Designing a minibinder against sulfurtransferase TusD

The target is TusD from Planctobacterium marinum: MDMKTFLLLVTSSPTASANCWSALAFANAAAKEHNVIVFFYGEGIHNANSFMQPPGDELNHYKAWQQLADSHRVKLLVCATAAIKRGVITLDDAEIAHAFNLKAPFEAGGLAEFSQLTQTSDHLIQF

The starting binder has 64 residues: MEEEIKERLSEYGAYPVEHDGYLYIFFPRKENKVVAKVTDKNSEDYIEVLEIFLEAFEEYFLRR

Here is the predicted structure of the unmutated complex.
């Protein structure tokens, strides 16, 4: 009825857990009429890895999130420290000039930003 | 109404459980489980979340 803001905290690995399927499915359904902000943390960081190359009969979670973000109602945030720790790094942070895999539409953010989002969002759902 | 939504979710193996002011979505028949924690709000807020889960599961899991 009223447009709401859903904050999705994704902490599960796309290669080890069905939770990422559920997060993606939820985000897709909610984004039809609501704003969705996704914050990747912990093992969920791997959803933001642009180097992901699953077998052709498996869902590419990176590409699925990327396509969903093009809807303009979905914002993808990645905890910067959790990402670097797990080898998901921006061009600016790369120690090897060609070795970066965190890029638009995924945006780096922090836990302070996440904490503020929990206060201003209508729902928080952890996957 | 809420019980009807829960019954439909159970057809996908999903069971909503309230604990300590949070709503959890549990899949007891899978090694992996979905955990959804919703901010502490009245049951009508949970109904909105549950309806979105139901739509999501119908689109992604129920195919022929």
């Amino acid at each position: 009825m009223d447009m709401k803001t859903f904050l999705l905290l994704v902490t599960s690995s796309p290669t080890a857990s069905a939770n990422c399927w559920s997060a993606l499915a939820f985000a897709n359904a909610a984004a039809k009429e609501h704003n969705v902000i996704v914050f990747f943390y912990g093992e969920g960081i791997h959803n933001a890895n642009s180097f992901m190359q699953p077998p052709g009969d498996e869902l590419n979670h990176y590409k699925a999130w990327q396509q969903l973000a093009d809807s303009h109602r979905v914002k993808l945030l990645v905890c910067a420290t959790a990402a670097i720790k797990r080898g998901v790094i921006t061009l600016d942070d790369a120690e090897i000039a060609h070795a970066f895999n965190l890029k638009a539409p995924f945006e780096a953010g922090g836990l302070a930003e996440f904490s503020q989002l929990t206060q201003t969002s209508d729902h928080l759902i952890q996957f | 109404m809420e019980e009807e939504i829960k019954e439909r979710l159970s057809e996908y193996g999903a069971y909503p459980v309230e604990h300590d002011g949070y709503l959890y979505i549990f899949f007891p028949r899978k090694e992996n489980k979905v955990v959804a924690k919703v901010t502490d709000k009245n049951s009508e807020d949970y109904i909105e979340v549950l309806e979105i889960f139901l739509e999501a599961f119908e689109e992604y899991f129920l195919r022929r």

All structures and outcomes here are computed predictions, with no experimental confirmation.

How does I52V affect predicted binding to the target?

Result: Neutral, binding is essentially unaltered. Residue 52, in the binder's second helix, rests against target Phe6, Phe26, Ala29 and Ala30. Valine reaches the same hydrophobic patch with one carbon fewer, though binder Glu59 loses its hydrogen bond to target Asn28. The starting design remains the template, meaning the best design so far, on which each variant is built.

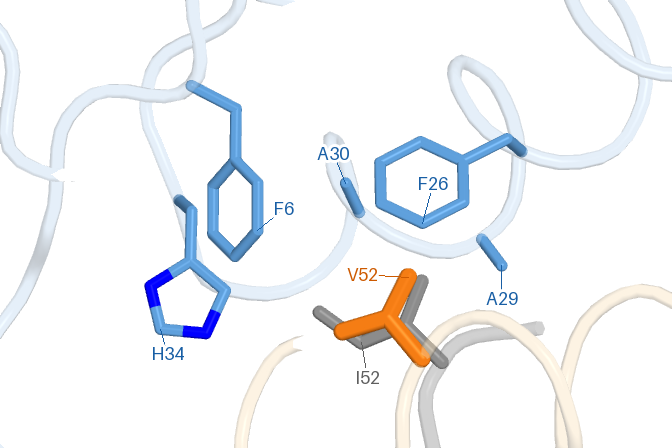
I52V beside target Phe6, Phe26, Ala29 and Ala30, with the old side chain gray, the new one orange and target residues blue. These views use one predicted model apiece and draw its polar contacts as dashes; the text goes by what most predictions agree on, which may be fewer bonds.

Is the K33S/K41Y/E48Q variant predicted to bind worse?

Result: Yes, worse, with no reliable pose. In the template, loop residues Lys33 and Lys41 make little target contact, whereas Glu48, in the second helix, forms a salt bridge with target Lys4, packs against Phe6 and hydrogen-bonds to His123. Glutamine lacks the charge for that bridge, a plausible cause, though the other edits may contribute.

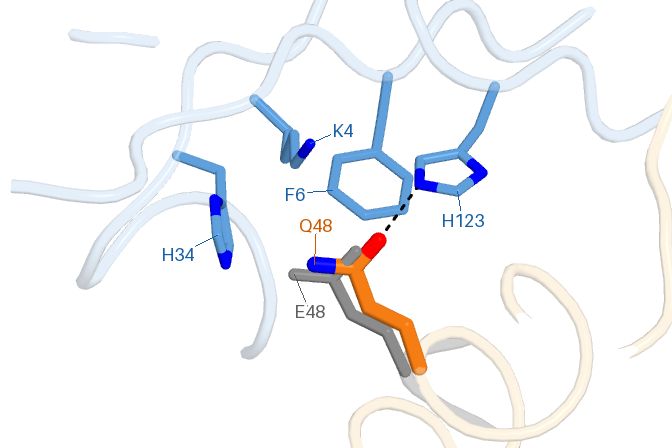
E48Q with target Lys4, Phe6 and His123.

What is the expected binding outcome of V35I/V38I/E55K?

Result: Likely improved, and this becomes the template. On the binder's third strand, Val35 only grazes the target, while Ile35 packs against target Asn19; Ile38 keeps the valine's contact with target Ile125. In the second helix, Glu55 touches target Ala29 and pairs with Lys32, whereas Lys55 pairs with target Glu33. Either fuller packing or the new charge pair could explain the gain.

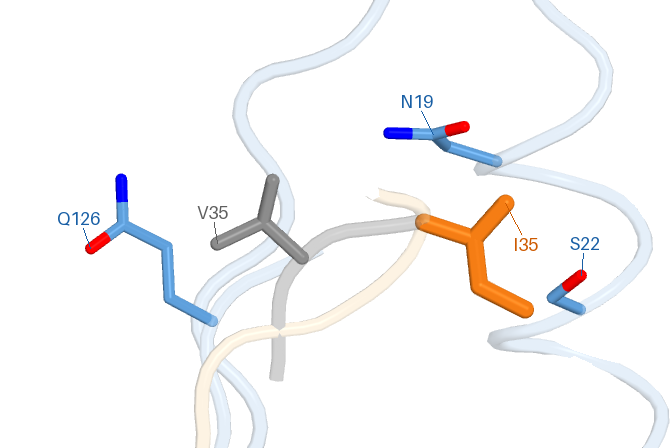
V35I with target Asn19, Ser22 and Gln126.

Is the V34L variant a stronger predicted binder than the template?

Result: No, weaker. Loop residue Val34 only brushes target Asn19, while leucine packs against both Asn19 and Ser22. However, binder Asp40 loses its hydrogen bond and packing with target His123. The longer side chain may shift the binder, gaining contact locally at a cost elsewhere.

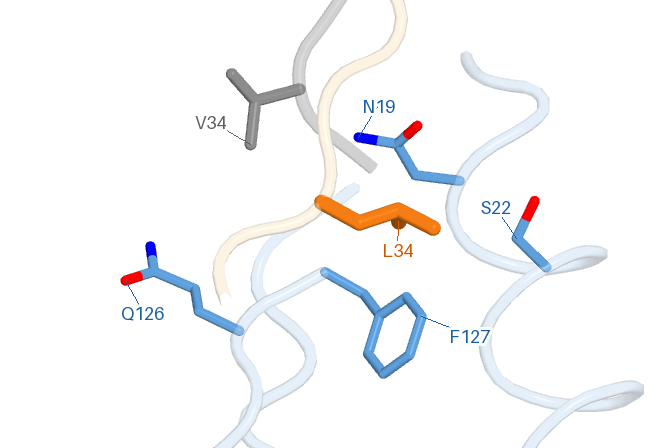
V34L near target Asn19 and Ser22, with the old binder laid onto the new pose.

What effect does K37V/E48F/V49M have on modelled binding?

Result: Very unfavourable, and the complex is no longer predicted with confidence. Binder Lys37, on the third strand, normally pairs its backbone with target Gln126, and Val49, in the second helix, nestles against target Phe26, His123 and Ile125. Methionine may crowd that site, and Phe48 cannot form the salt bridge to target Lys4, but the effects cannot be separated.

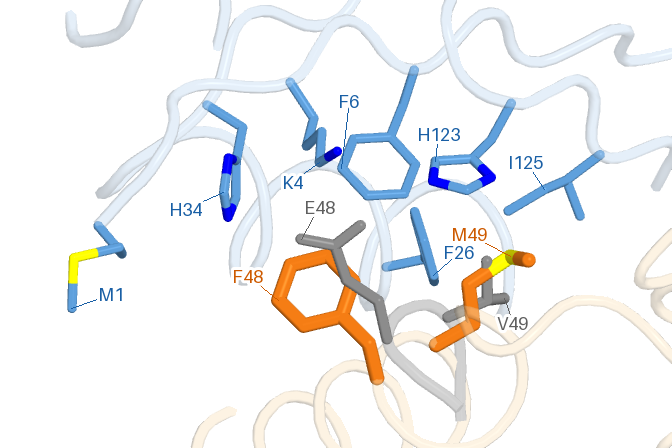
E48F and V49M among target Lys4, Phe6, Phe26, His123 and Ile125.

Is D45E expected to bind the target worse?

Result: No, about equally, so the template stands. Asp45, in the binder's second helix, lies against target His123, which the longer glutamate only skims. Binder Glu59 also loses its hydrogen bond to target Asn28, suggesting that neither contact matters much.

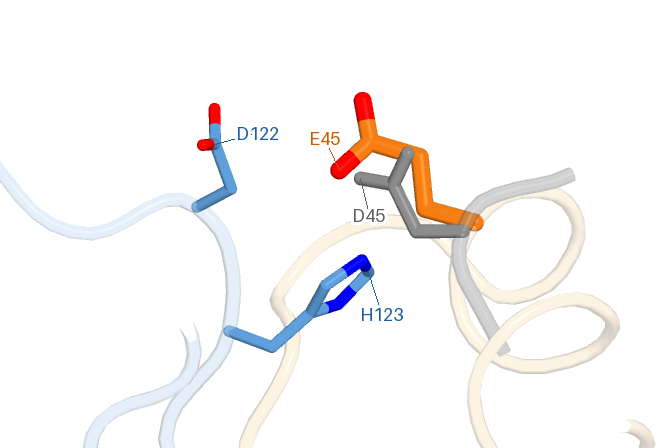
D45E beside target Asp122 and His123.

How is T39F expected to bind relative to the template?

Result: Likely better, and it is carried forward. Thr39, in the loop after the third strand, hydrogen-bonds to the backbone of target Leu124. Phenylalanine keeps the backbone-to-backbone bond, gives up the hydroxyl's bond and lays its ring against target Leu124 and Gln126. Covering this strand surface probably accounts for the gain, although nearby packing also shifts, with binder Phe53 replacing Ile38 against target Ile125.

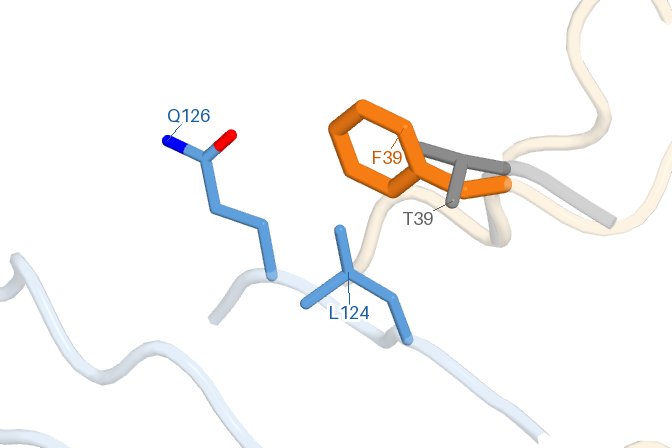
T39F with target Leu124 and Gln126.

Does F39S/D40G/I52V give a stronger predicted binder?

Result: No, weaker. Binder Ser39 still holds target Leu124 but loses the ring's contact with Gln126, and Gly40 gives up the aspartate's hydrogen bond and packing with target His123. Val52 retains its contacts and is tolerated alone in the starting design, so the loop edits are the likelier cause.

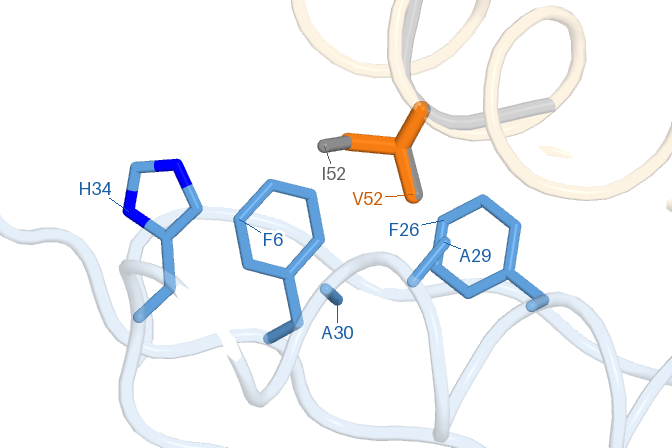
I52V against target Phe6, Phe26, Ala29 and Ala30.

How does I35L/F39Y/Y46R affect predicted binding?

Result: Favourable, binding improves, and this is the new template. Binder residue 35 moves its packing from target Asn19 to Ala18 while keeping a backbone hydrogen bond to Asn19. Tyr39 stays against target Leu124 and now hydrogen-bonds to Gln126, a polar partner suited to its hydroxyl. Residue 46, in the second helix, has no lasting target contact either way. The added bond is a plausible explanation, but is not tested alone.

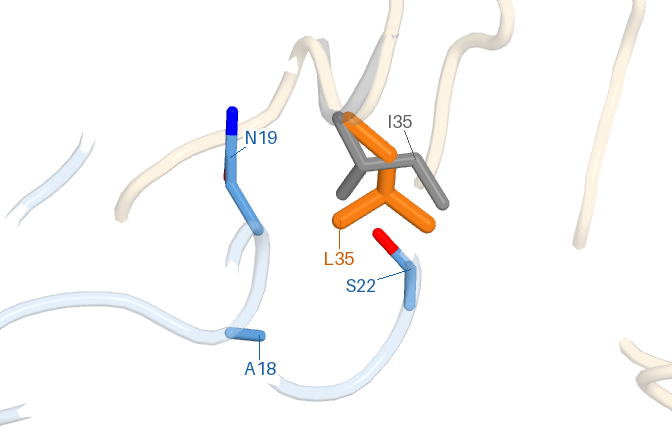
I35L with target Ala18, Asn19 and Ser22.

Is the A56E variant predicted to bind worse?

Result: Yes, far worse, with no dependable pose. Ala56, in the binder's second helix, sits directly against target Ala25. Such a close, nonpolar contact probably leaves no room for glutamate and little to compensate its charge.

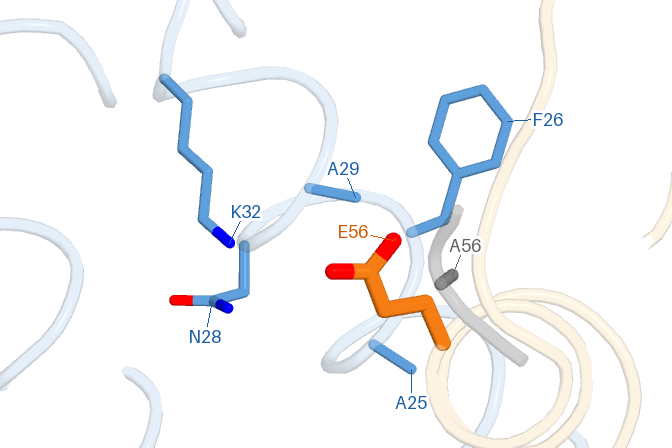
A56E near target Ala25, Phe26 and Ala29, with the variant laid onto the earlier design's pose.

What binding outcome is expected for E7R/D40S/Y60W?

Result: Likely comparable to the template, which is retained. Residue 7, in the binder's first helix, makes no consistent target contact before or after. Ser40 preserves the hydrogen bond to target His123 but not the packing. In the second helix, Trp60 keeps the tyrosine's contact with target Trp21 and adds Ala25. These changes may be minor or may cancel.

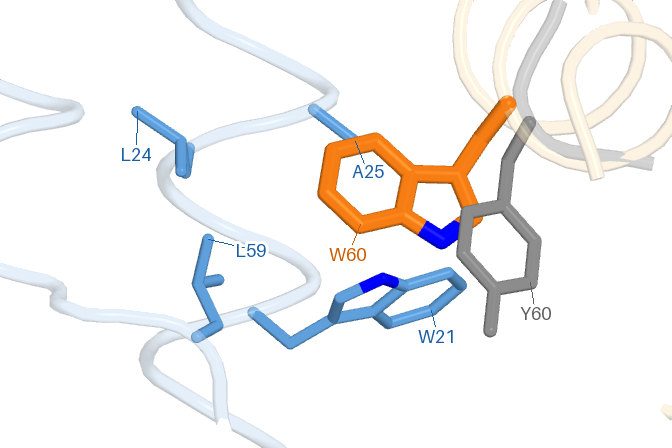
Y60W with target Trp21, Leu24 and Ala25.

Is N32H/K37Y/V49M a stronger binder in the prediction?

Result: No, much weaker, and its placement is uncertain. The edits affect binder Asn32, a loop residue hydrogen-bonded to target Asn19, along with the strand-pairing Lys37 and the well-packed Val49. Crowding by Met49 is again possible, but it again accompanies a replacement of Lys37, so neither can be singled out.

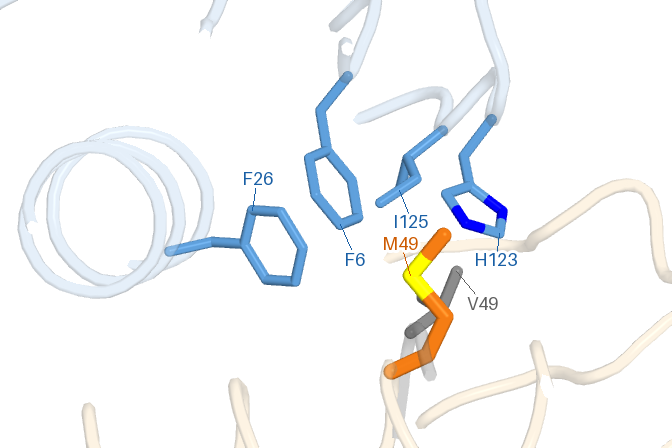
V49M among target Phe6, Phe26, His123 and Ile125.

What does L35I/E44Q/I52V do to modelled binding?

Result: Neutral, binding is much the same and the template is unchanged. Binder Ile35 packs against target Asn19 instead of Ala18 and loses the backbone hydrogen bond. Residue 44, in the second helix, stays off the interface, and Val52 again covers the same hydrophobic patch as isoleucine.

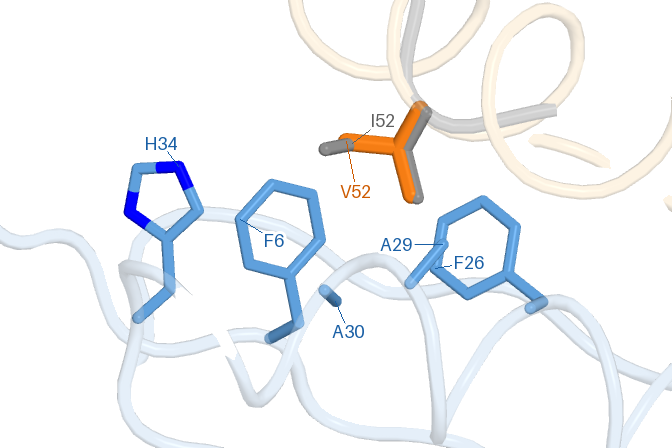
I52V facing target Phe6, Phe26, Ala29 and Ala30.

Is L35I alone expected to bind worse?

Result: No, about equally, and Leu35 stays. The same trade of target Ala18 packing and the backbone bond for Asn19 packing has little net effect. This suggests that the earlier gain from I35L/F39Y/Y46R owes more to the other edits, most plausibly F39Y.

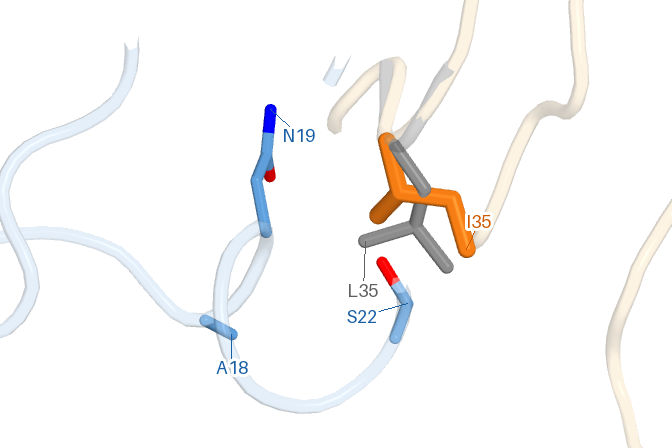
L35I with target Ala18, Asn19 and Ser22.

How is K37A/D40S/F53Y expected to compare with the template?

Result: Likely severely impaired, with no trustworthy pose. Phe53, in the binder's second helix, packs against target Phe26, Ile125 and Phe127, where a tyrosine hydroxyl could be costly to bury. Ser40, next to target His123, is tolerated in an earlier variant. Replacing Lys37 may also matter, though its backbone bond to target Gln126 does not explain why lysine would be needed.

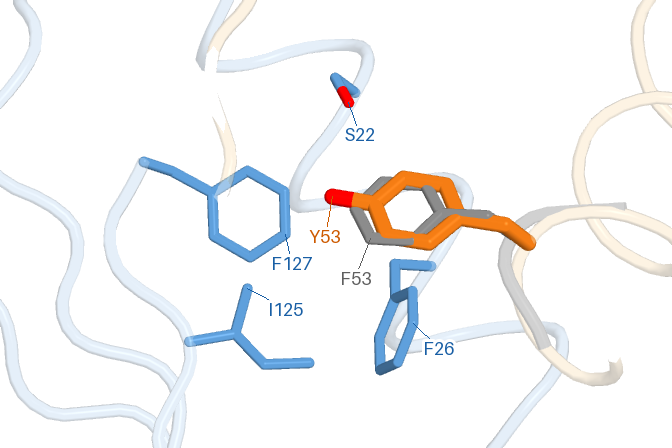
F53Y among target Ser22, Phe26, Ile125 and Phe127.

Is the K37N/K55L/A56F variant a stronger predicted binder?

Result: No, far weaker, and no convincing complex emerges. Besides the change at strand residue 37, binder Leu55 cannot form the salt bridge to target Glu33, and Phe56 puts a large ring where alanine meets target Ala25. As with A56E, crowding is a reasonable suspect.

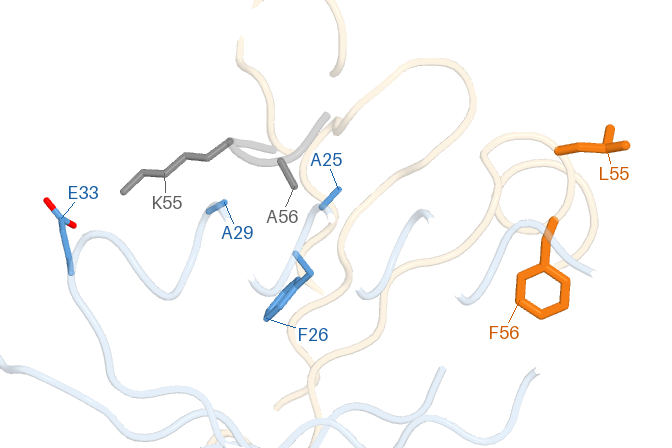
A56F and K55L near target Ala25, Ala29 and Glu33, with the variant laid onto the earlier design's pose.

How does A36Q/K55L/A56F affect predicted binding?

Result: Very unfavourable, again without a reliable pose. Lys37 is intact, so such a drop does not require its loss. The same helix edits could be responsible, but so could Gln36, which puts a longer, polar side chain where the binder's third strand meets target Phe127.

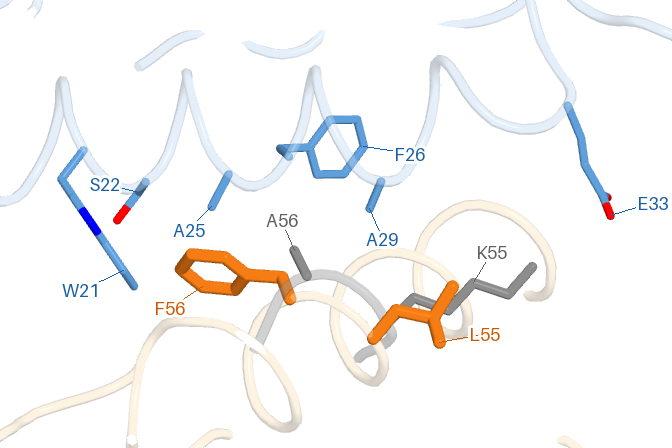
A56F and K55L with target Ala25, Phe26, Ala29 and Glu33.

The best design overall is the template reached with I35L/F39Y/Y46R. It carries V35L/V38I/T39Y/Y46R/E55K relative to the start, has a confidently modelled interface and is predicted to bind far better.

Its sequence is: MEEEIKERLSEYGAYPVEHDGYLYIFFPRKENKVLAKIYDKNSEDRIEVLEIFLKAFEEYFLRR

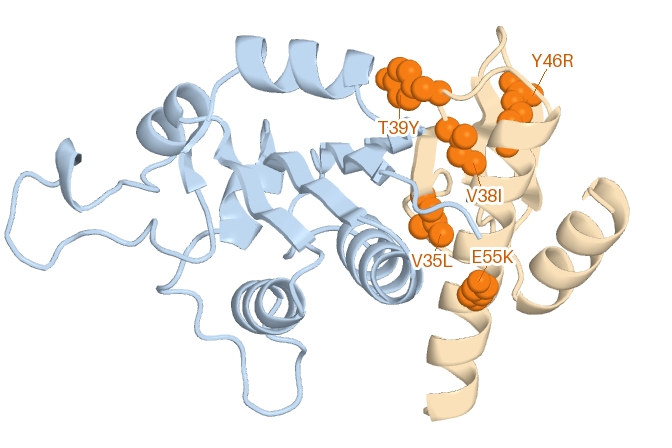
The final complex, with the target pale blue, the binder pale orange and side chains that differ from the start as orange spheres.

What does this target want from a binder?

The predictions favour a strand and loop that pair with the backbone of target Leu124 and Gln126 through binder residues 39 and 37. An aromatic ring at 39 gives the clearest gain, and tyrosine can also hydrogen-bond to Gln126. Nearby, the favoured designs have leucine or isoleucine at binder position 35, by target Ala18 and Asn19, and a hydrogen-bonding side chain at 40 for target His123.

They also favour a helix with a closely fitted hydrophobic face: binder Val49, isoleucine or valine at 52, and Phe53 around target Phe26, then a small Ala56 against target Ala25 and an aromatic residue at 60 against target Trp21. At the edges, binder Glu48, Lys55 and Glu59 complement target Lys4, Glu33 and Lys32, though none is tested alone.

The clearest edits to avoid are glutamate at binder position 56 and leucine at 34. Replacing Ala36, Lys37, Glu48, Val49 or Phe53, or introducing K55L/A56F, also accompanies poorer predicted binding, but only in combinations, so these are cautions rather than established rules.